# Side-chain changes in a minibinder against ribosomal protein eL33

The target is large ribosomal subunit protein eL33 from the TACK group.

Target sequence: MSITVLKGSTGIIINYRRAKHDQKTNEILIKFPGINSEKTAAKLIGKKIIWESPKGKRIKGKIVATHGKKGTLRARMEKGIPGEAIGGQVILY

Starting binder sequence: DEEEEESLEEIQRLLREFQAFRRELSREPKPKGKVKLVERYLERNKRRYKRYKKNGDANDDAVEWYQTIENALERMLERVKERLKNQ

Computed backbone of the complex, before any changes:
């Protein structure tokens, strides 16, 4: 068994990364089950993710940095993520 | 390790239930109804978290995920309440 996160693994969008006066809805914080440390999370930097809306809209993005010490990751999406996506899933592809 | 497997199973169960809730929420057409659904689910999640902590040594990863889901629910509630206010 490897600690490597495989293509197809799912994570969850936990919040926008955001400043309160700057509505950068394309920067988000995400977390994957099993990724619990900064070192493990760092292995995912550069990997691609996708979010799919209930209507089938797909927004691609990339993991760009770690965030904190407990495995949270920062991602930059190609388009702004709607508020209804908070709590939704992202998929590594 | 058995402890890691048990905590991962709990986290996955929590996430599966959360995604099912999100689907139920998406089917509710009225903002007032959405607020009630989120409030009930938030309260239920807090009780589940409290029970989880009481039944044995809480795993730090699972505790973090309970808090992550609670924070997401609070943000969802805030957004739906804003829609109700603007109606």
């Amino acid at each position: 068994m490897s600690i490597t996160v495989l293509k197809g693994s799912t994570g969850i969008i936990i919040n926008y990364r955001r400043a309160k006066h700057d509505q950068k809805t394309n920067e988000i914080l995400i977390k994957f089950p099993g990724i619990n440390s900064e070192k493990t999370a760092a292995k995912l930097i550069g990997k691609k993710i996708i979010w799919e809306s209930p209507k089938g809209k797909r927004i691609k993005g990339k993991i760009v940095a770690t965030h904190g010490k407990k495995g949270t990751l920062r991602a930059r999406m190609e388009k702004g993520i709607p508020g209804e996506a908070i709590g939704g899933q992202v998929i590594l592809y | 390790d058995e402890e890691e497997e048990e905590s991962l199973e709990e986290i996955q169960r929590l996430l599966r239930e959360f995604q099912a809730f999100r689907r139920e929420l998406s089917r509710e057409p009225k903002p007032k109804g959405k607020v009630k659904l989120v409030e009930r689910y938030l309260e239920r999640n807090k009780r589940r978290y409290k029970r989880y902590k009481k039944n044995g040594d809480a795993n730090d990863d699972a505790v973090e995920w309970y808090q992550t889901i609670e924070n997401a629910l609070e943000r969802m509630l805030e957004r739906v309440k804003e829609r109700l206010k603007n109606q």

All structures and binding effects described here are computed by a model rather than measured.

1. The first design carries F18M, R22K and E64Y, and owing to these changes the predicted complex weakens greatly. In the parent (the best design so far, here the starting binder), F18 lies against target I12 and G87, R22 hydrogen-bonds to the backbone of target E84 and I86, and E64 grazes target K31 and K70. The variant has no reliable pose, so the damage cannot be traced to any one change.

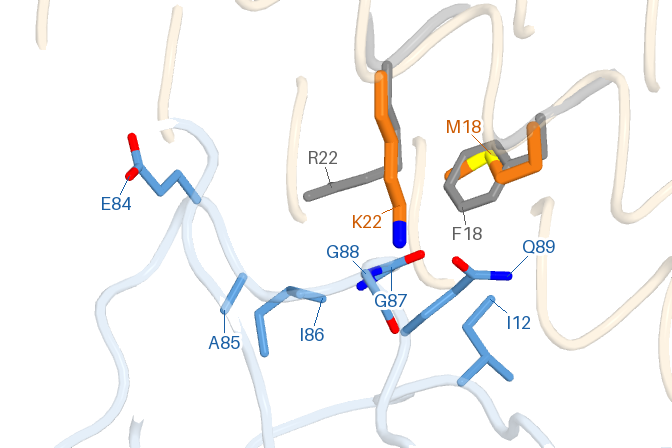
R22K and F18M near target I12 and E84–Q89, with the variant laid onto the earlier pose, old side chains in gray, new ones in orange and target residues in blue. In every panel, a dashed line is a polar contact in that particular model; some don't hold up in repeat predictions, and the text doesn't count them.

2. Within the binder, L15K, F18L and R22Q together sharply decrease the predicted affinity. All lie on helix 1, where the parent's L15 rests on target I12 and P33. A charged lysine plausibly suits that nonpolar patch poorly, but the model cannot place this variant with confidence, and the other changes may share the blame.

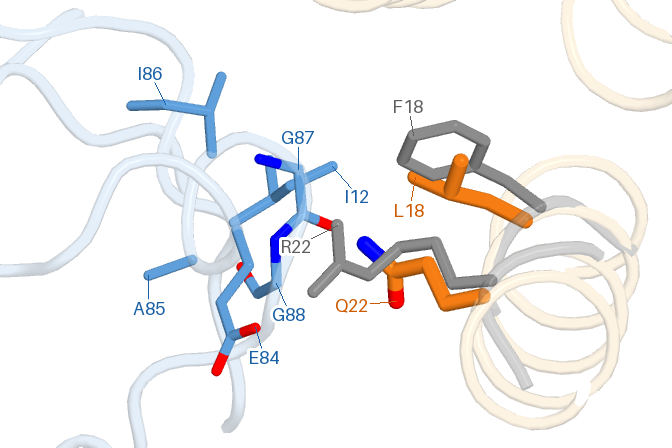
R22Q and F18L near target I12 and E84–G88, with the variant laid onto the earlier pose.

3. Per the model, binding after R22S, E64D and R79Q stays about level with the parent. S22 trades arginine's hydrogen bonds for one to the backbone of target G87, while binder Q19 loses its own bond there. On helix 3, D64 forms a salt bridge with target K31, and Q79 keeps the contact with target G83. Gains and losses may cancel, and the parent is retained.

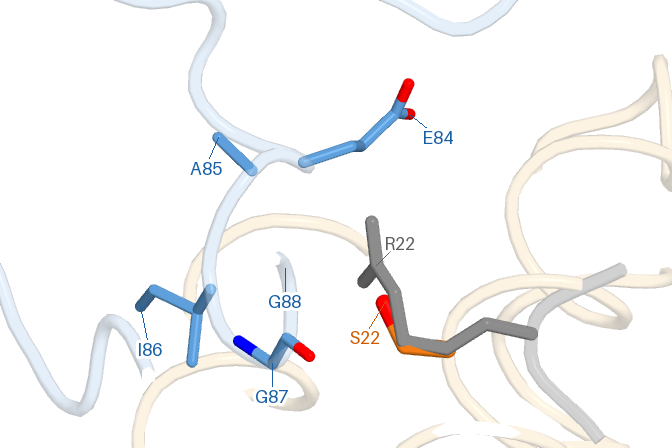
R22S beside target E84–G88.

4. Per the model, the combination of F18W, R22K and R75F probably lowers affinity. It enlarges the ring that faced target I12, shortens the hydrogen-bond donor at position 22, and removes the charge that lay against target N15. No dependable pose emerges to show which of these matters.

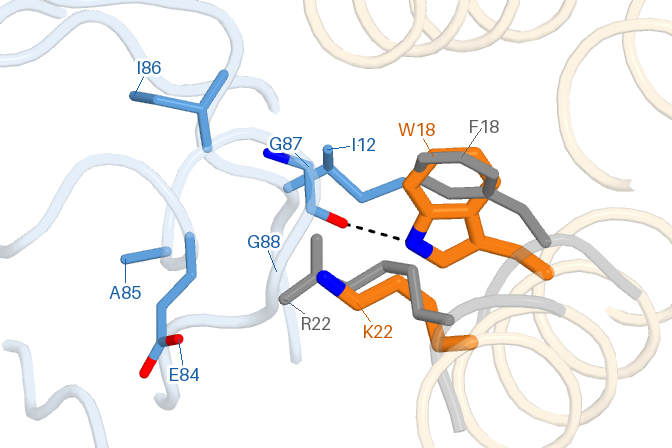
R22K and F18W near target I12 and E84–G88.

5. The changes are Q19M, R22Y and W65F, and the binder's predicted hold becomes much looser. The parent's W65 spreads across target I12, K31, F32 and P33, a surface that phenylalanine might cover less fully. Methionine also cannot reproduce the hydrogen bond from Q19 to target G87. With the new pose uncertain, both explanations remain inferences.

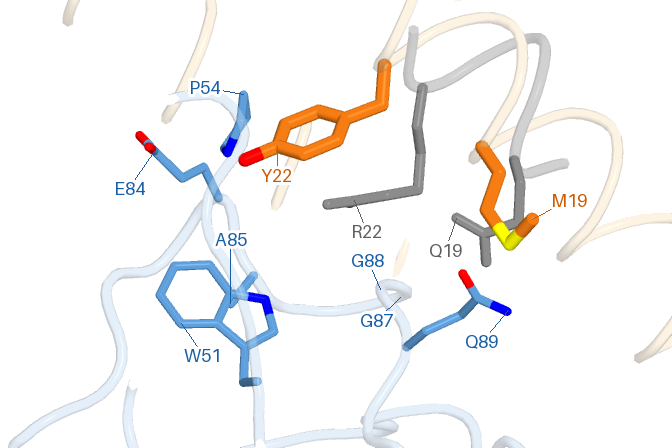
R22Y and Q19M with target W51, P54, E84, A85 and G87–Q89.

6. The variant carrying R22F alone is predicted to bind less strongly than the parent. A phenyl ring cannot donate arginine's hydrogen bonds to the backbone of target E84 and I86. Their loss may be costly in this parent, although the model offers no trustworthy pose to confirm it.

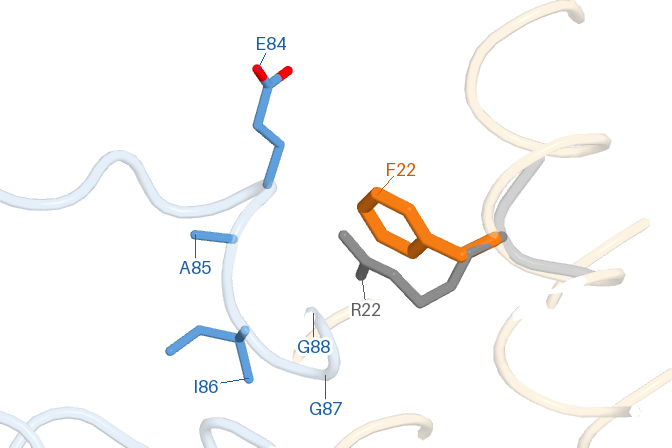
R22F near target E84–G88, with the variant laid onto the earlier pose.

7. Owing to L8E, Q19M and R23N, the modelled complex weakens. A carboxylate replaces the leucine that touched target P33, and position 19 again loses its amide, whereas R23 had no lasting target contact to give up. The binding pose is too uncertain to separate these effects.

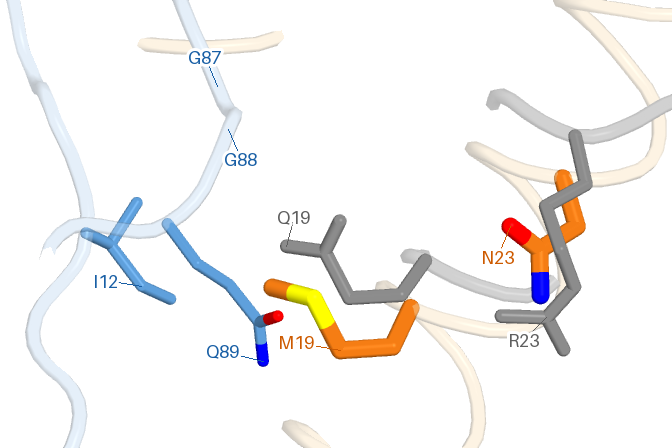
Q19M and R23N with target I12 and G87–Q89.

8. Within the binder, the A72V change greatly increases the predicted affinity. Alanine at this helix 3 position makes no persistent contact, but valine reaches I14 on a target strand, which binder T68 also touches. The added methyl groups probably fill a gap against a hydrophobic side chain. Binder R22 loses contact with target G88, evidently at little cost. This design becomes the parent.

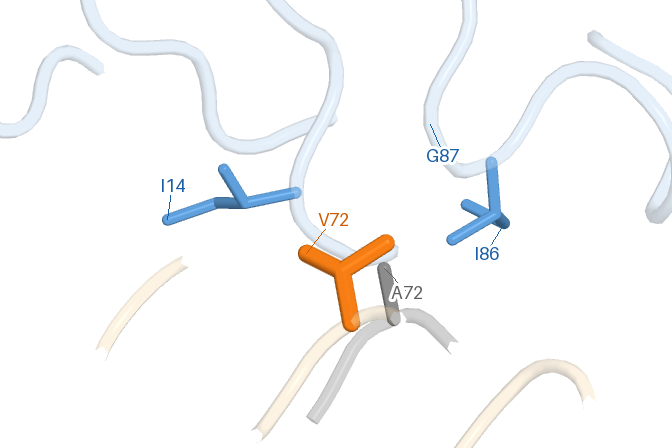
A72V with target I14, I86 and G87.

9. Per the model, binding after Q19M, R22F and K50R moves downward relative to the new parent. M19 touches target T10 and Q89, and F22 lies on target G87 and G88, but the hydrogen bonds from these positions to the backbone of target G87 and E84 are gone. The added packing seems not to repay them. Position 50, on helix 2, has no regular target contact with either side chain.

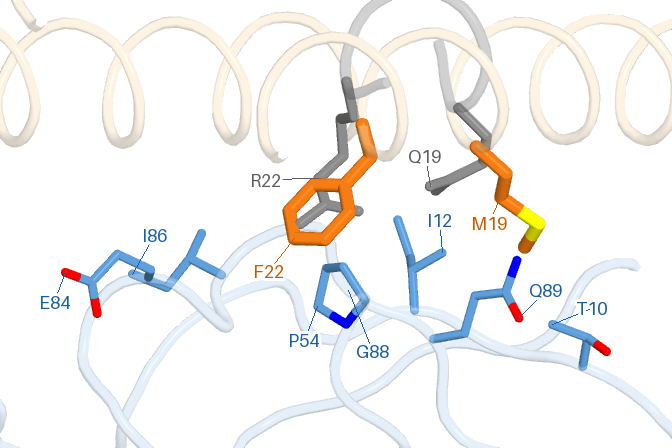
R22F and Q19M with target T10, I12, P54, E84, I86, G88 and Q89.

10. Per the model, R22Q probably lowers affinity by a large margin. Glutamine bonds to the backbone of target G87 instead of E84, while binder Q19 loses its bond to G87 and binder L8 leaves target P33. Similar shifts accompany S22 in design 3 without a net penalty, so the contacts alone do not explain the size of this drop.

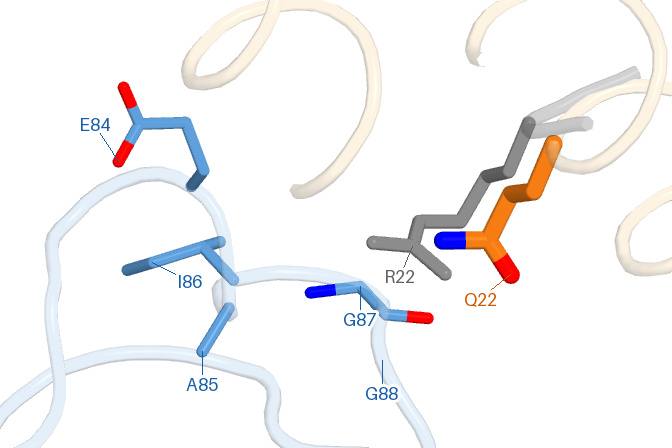
R22Q beside target E84–G88.

11. The changes are L15Y, E64D and R79F, and the predicted hold is neither clearly tighter nor looser. Y15 keeps leucine's contacts with target I12 and P33 and adds hydrogen bonds to target T10 and G11. D64 again pairs with target K31, and F79 lies against target G83 and E84. However, binder Q19 and R75 lose their bonds to the target backbone, which may offset the gains. The parent stands.

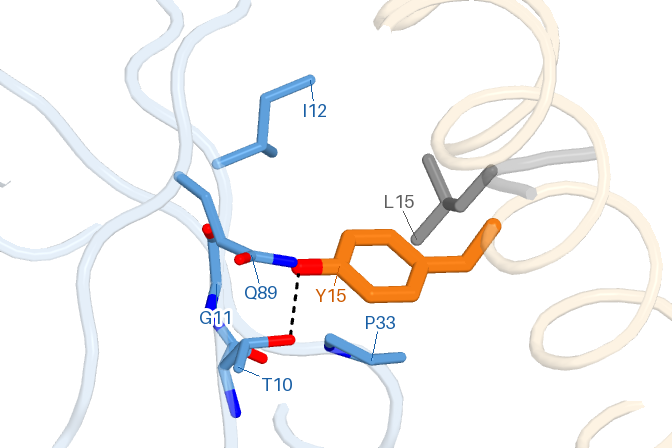
L15Y with target T10, G11, I12, P33 and Q89.

12. The L8E variant is expected to bind less strongly than the parent. Glutamate abandons leucine's contact with target P33, and a new salt bridge between binder R83 and target E84 does not make up the difference. Designs 3 and 11 lose the same proline contact without a net cost, so the introduced charge may itself be unfavorable.

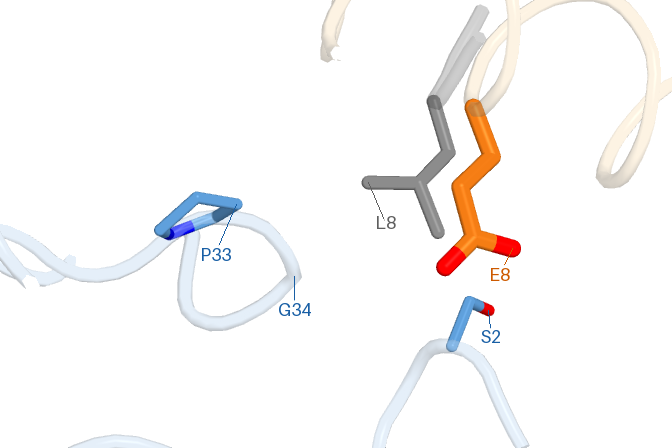
L8E with target S2, P33 and G34.

13. Owing to R79K, the predicted complex weakens. Arginine rests on target G83 and I86, whereas lysine only brushes G83, and the salt bridge from binder R83 to target E84 appears again without rescuing the design. Since the charge is conserved, the likelier cause is the loss of arginine's reach and broad, flat end.

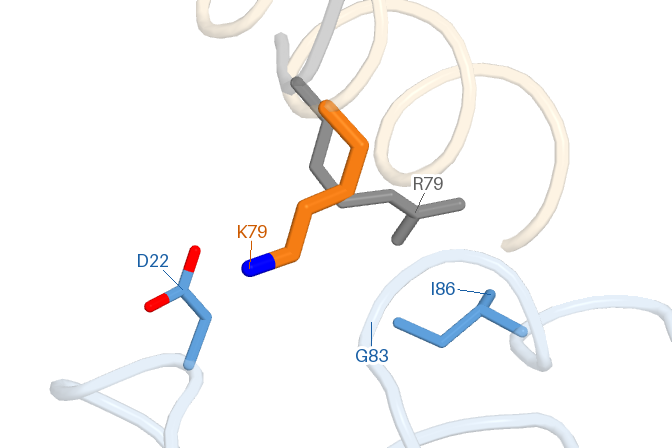
R79K with target D22, G83 and I86.

14. Within the binder, L15D decreases the modelled affinity. Leucine covers target I12 and P33, but the short, charged aspartate leaves both and only skims target T10. Contacts shift on helix 3 too, where D61 moves from target N36 to I3. Given that tyrosine is tolerated in design 11, position 15 appears to need an uncharged side chain with a sizeable nonpolar surface.

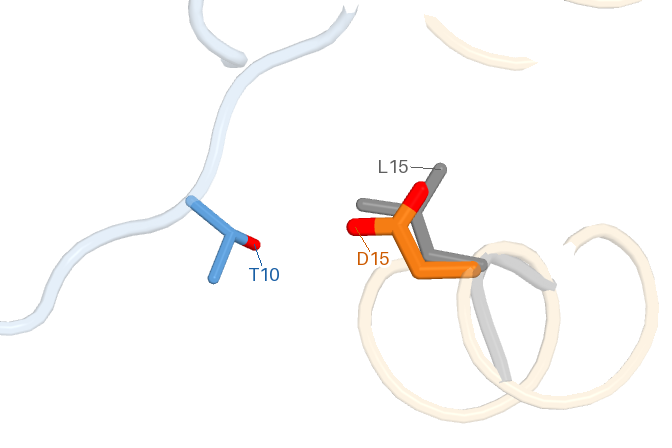
L15D near target T10, with the old binder laid onto the new pose.

15. Per the model, binding after Q19T moves downward. Glutamine hydrogen-bonds to the backbone of target G87 and lies against target Q89, while threonine loses the bond and scarcely reaches Q89. Binder R22 picks up a bond to the backbone of target I86, but the shorter side chain at position 19 probably gives up more than this returns.

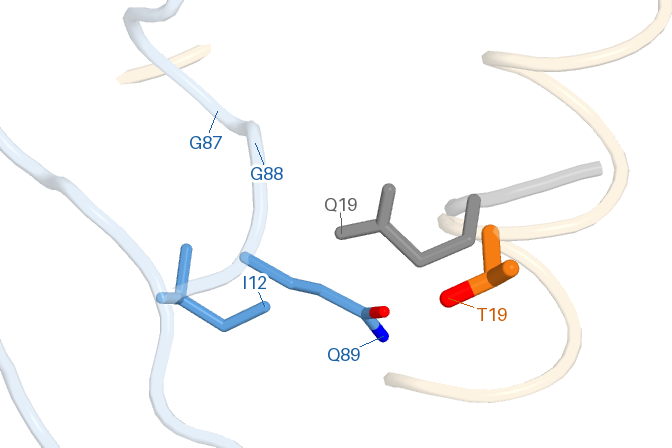
Q19T with target I12 and G87–Q89.

16. Per the model, R75Q probably leaves affinity about where it was. Like arginine, glutamine hydrogen-bonds to the backbone of target I14, although it leans on target I86 instead of N15. Binder V72 also reaches I86. A positive charge thus seems dispensable at position 75, but its removal brings no clear gain and is not carried forward.

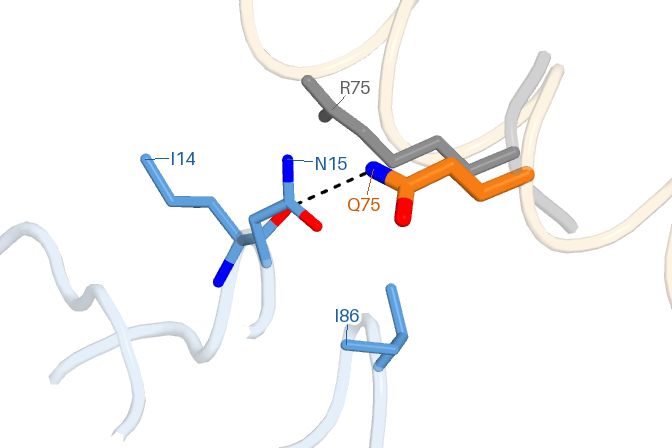
R75Q with target I14, N15 and I86.

17. The changes are F18H, R22F and E64D, and the predicted hold becomes tighter. H18 rests on target I12 and hydrogen-bonds to the backbone of target G87, a bond that binder Q19 now relinquishes. F22 lies over target G87 and G88, where the absence of side chains lets a ring approach the backbone. D64 adds the salt bridge to target K31. Phenylalanine at 22 accompanies losses in designs 6 and 9, and D64 brings no net gain in designs 3 and 11. Histidine may supply the polar anchor that F22 lacks, but no design isolates it. The three changes pass together into the new parent.

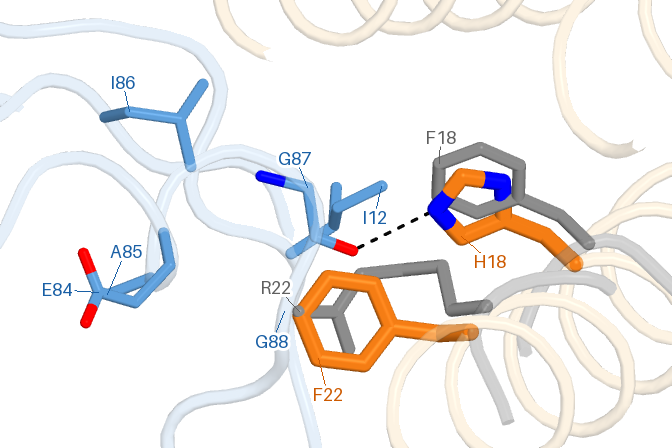
R22F and F18H with target I12 and E84–G88.

18. The variant with E6R, I11M and R75K is predicted to bind about as strongly as the parent. M11 keeps isoleucine's contact with target P33 and extends to target N36. K75 stays against target N15 but loses the bond to the I14 backbone, and binder W65 loses its bond to N36. Position 6 has no stable contact before or after. The exchanges appear to balance, and the parent is kept.

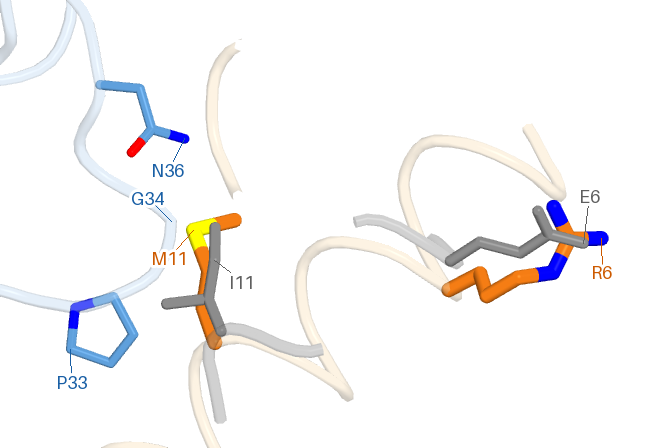
I11M and E6R with target P33, G34 and N36.

The best design overall is design 17, which combines A72V with F18H, R22F and E64D. It has a confidently modelled interface and is predicted to bind far better than the starting binder.

Final binder sequence: DEEEEESLEEIQRLLREHQAFFRELSREPKPKGKVKLVERYLERNKRRYKRYKKNGDANDDAVDWYQTIENVLERMLERVKERLKNQ

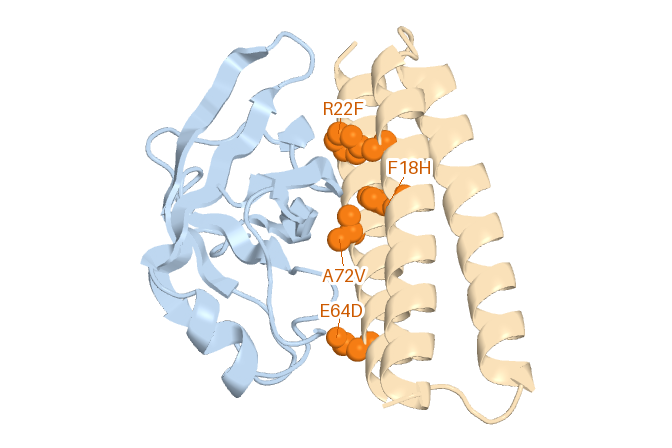
The final complex, with the target in pale blue, the binder in pale orange and the side chains that differ from the start as orange spheres.

The predictions favor a binder whose helices 1 and 3 cover the target's nonpolar I12, I14 and P33. The clearest gain comes from valine at binder position 72, which joins T68 against target I14. Binder W65 spans target I12 and K31–P33, although it is never tested alone. Nonpolar side chains at binder positions 11 and 15 complete the cover over P33.

Around this core, the predictions favor hydrogen bonds to exposed target backbone. Binder H18 reaches target G87, with F22 lying over the glycines, a pairing favored only as tested, alongside D64 and its salt bridge to target K31. Binder position 75 accepts arginine or glutamine as a partner for the backbone of target I14, and position 79 prefers arginine to lysine against target G83.

The predictions disfavor acidic residues at binder positions 8 and 15, threonine at 19, and replacing R22 with glutamine or phenylalanine as a lone change. A new salt bridge or hydrogen bond is no assurance of better predicted binding when existing packing or backbone bonds are given up for it.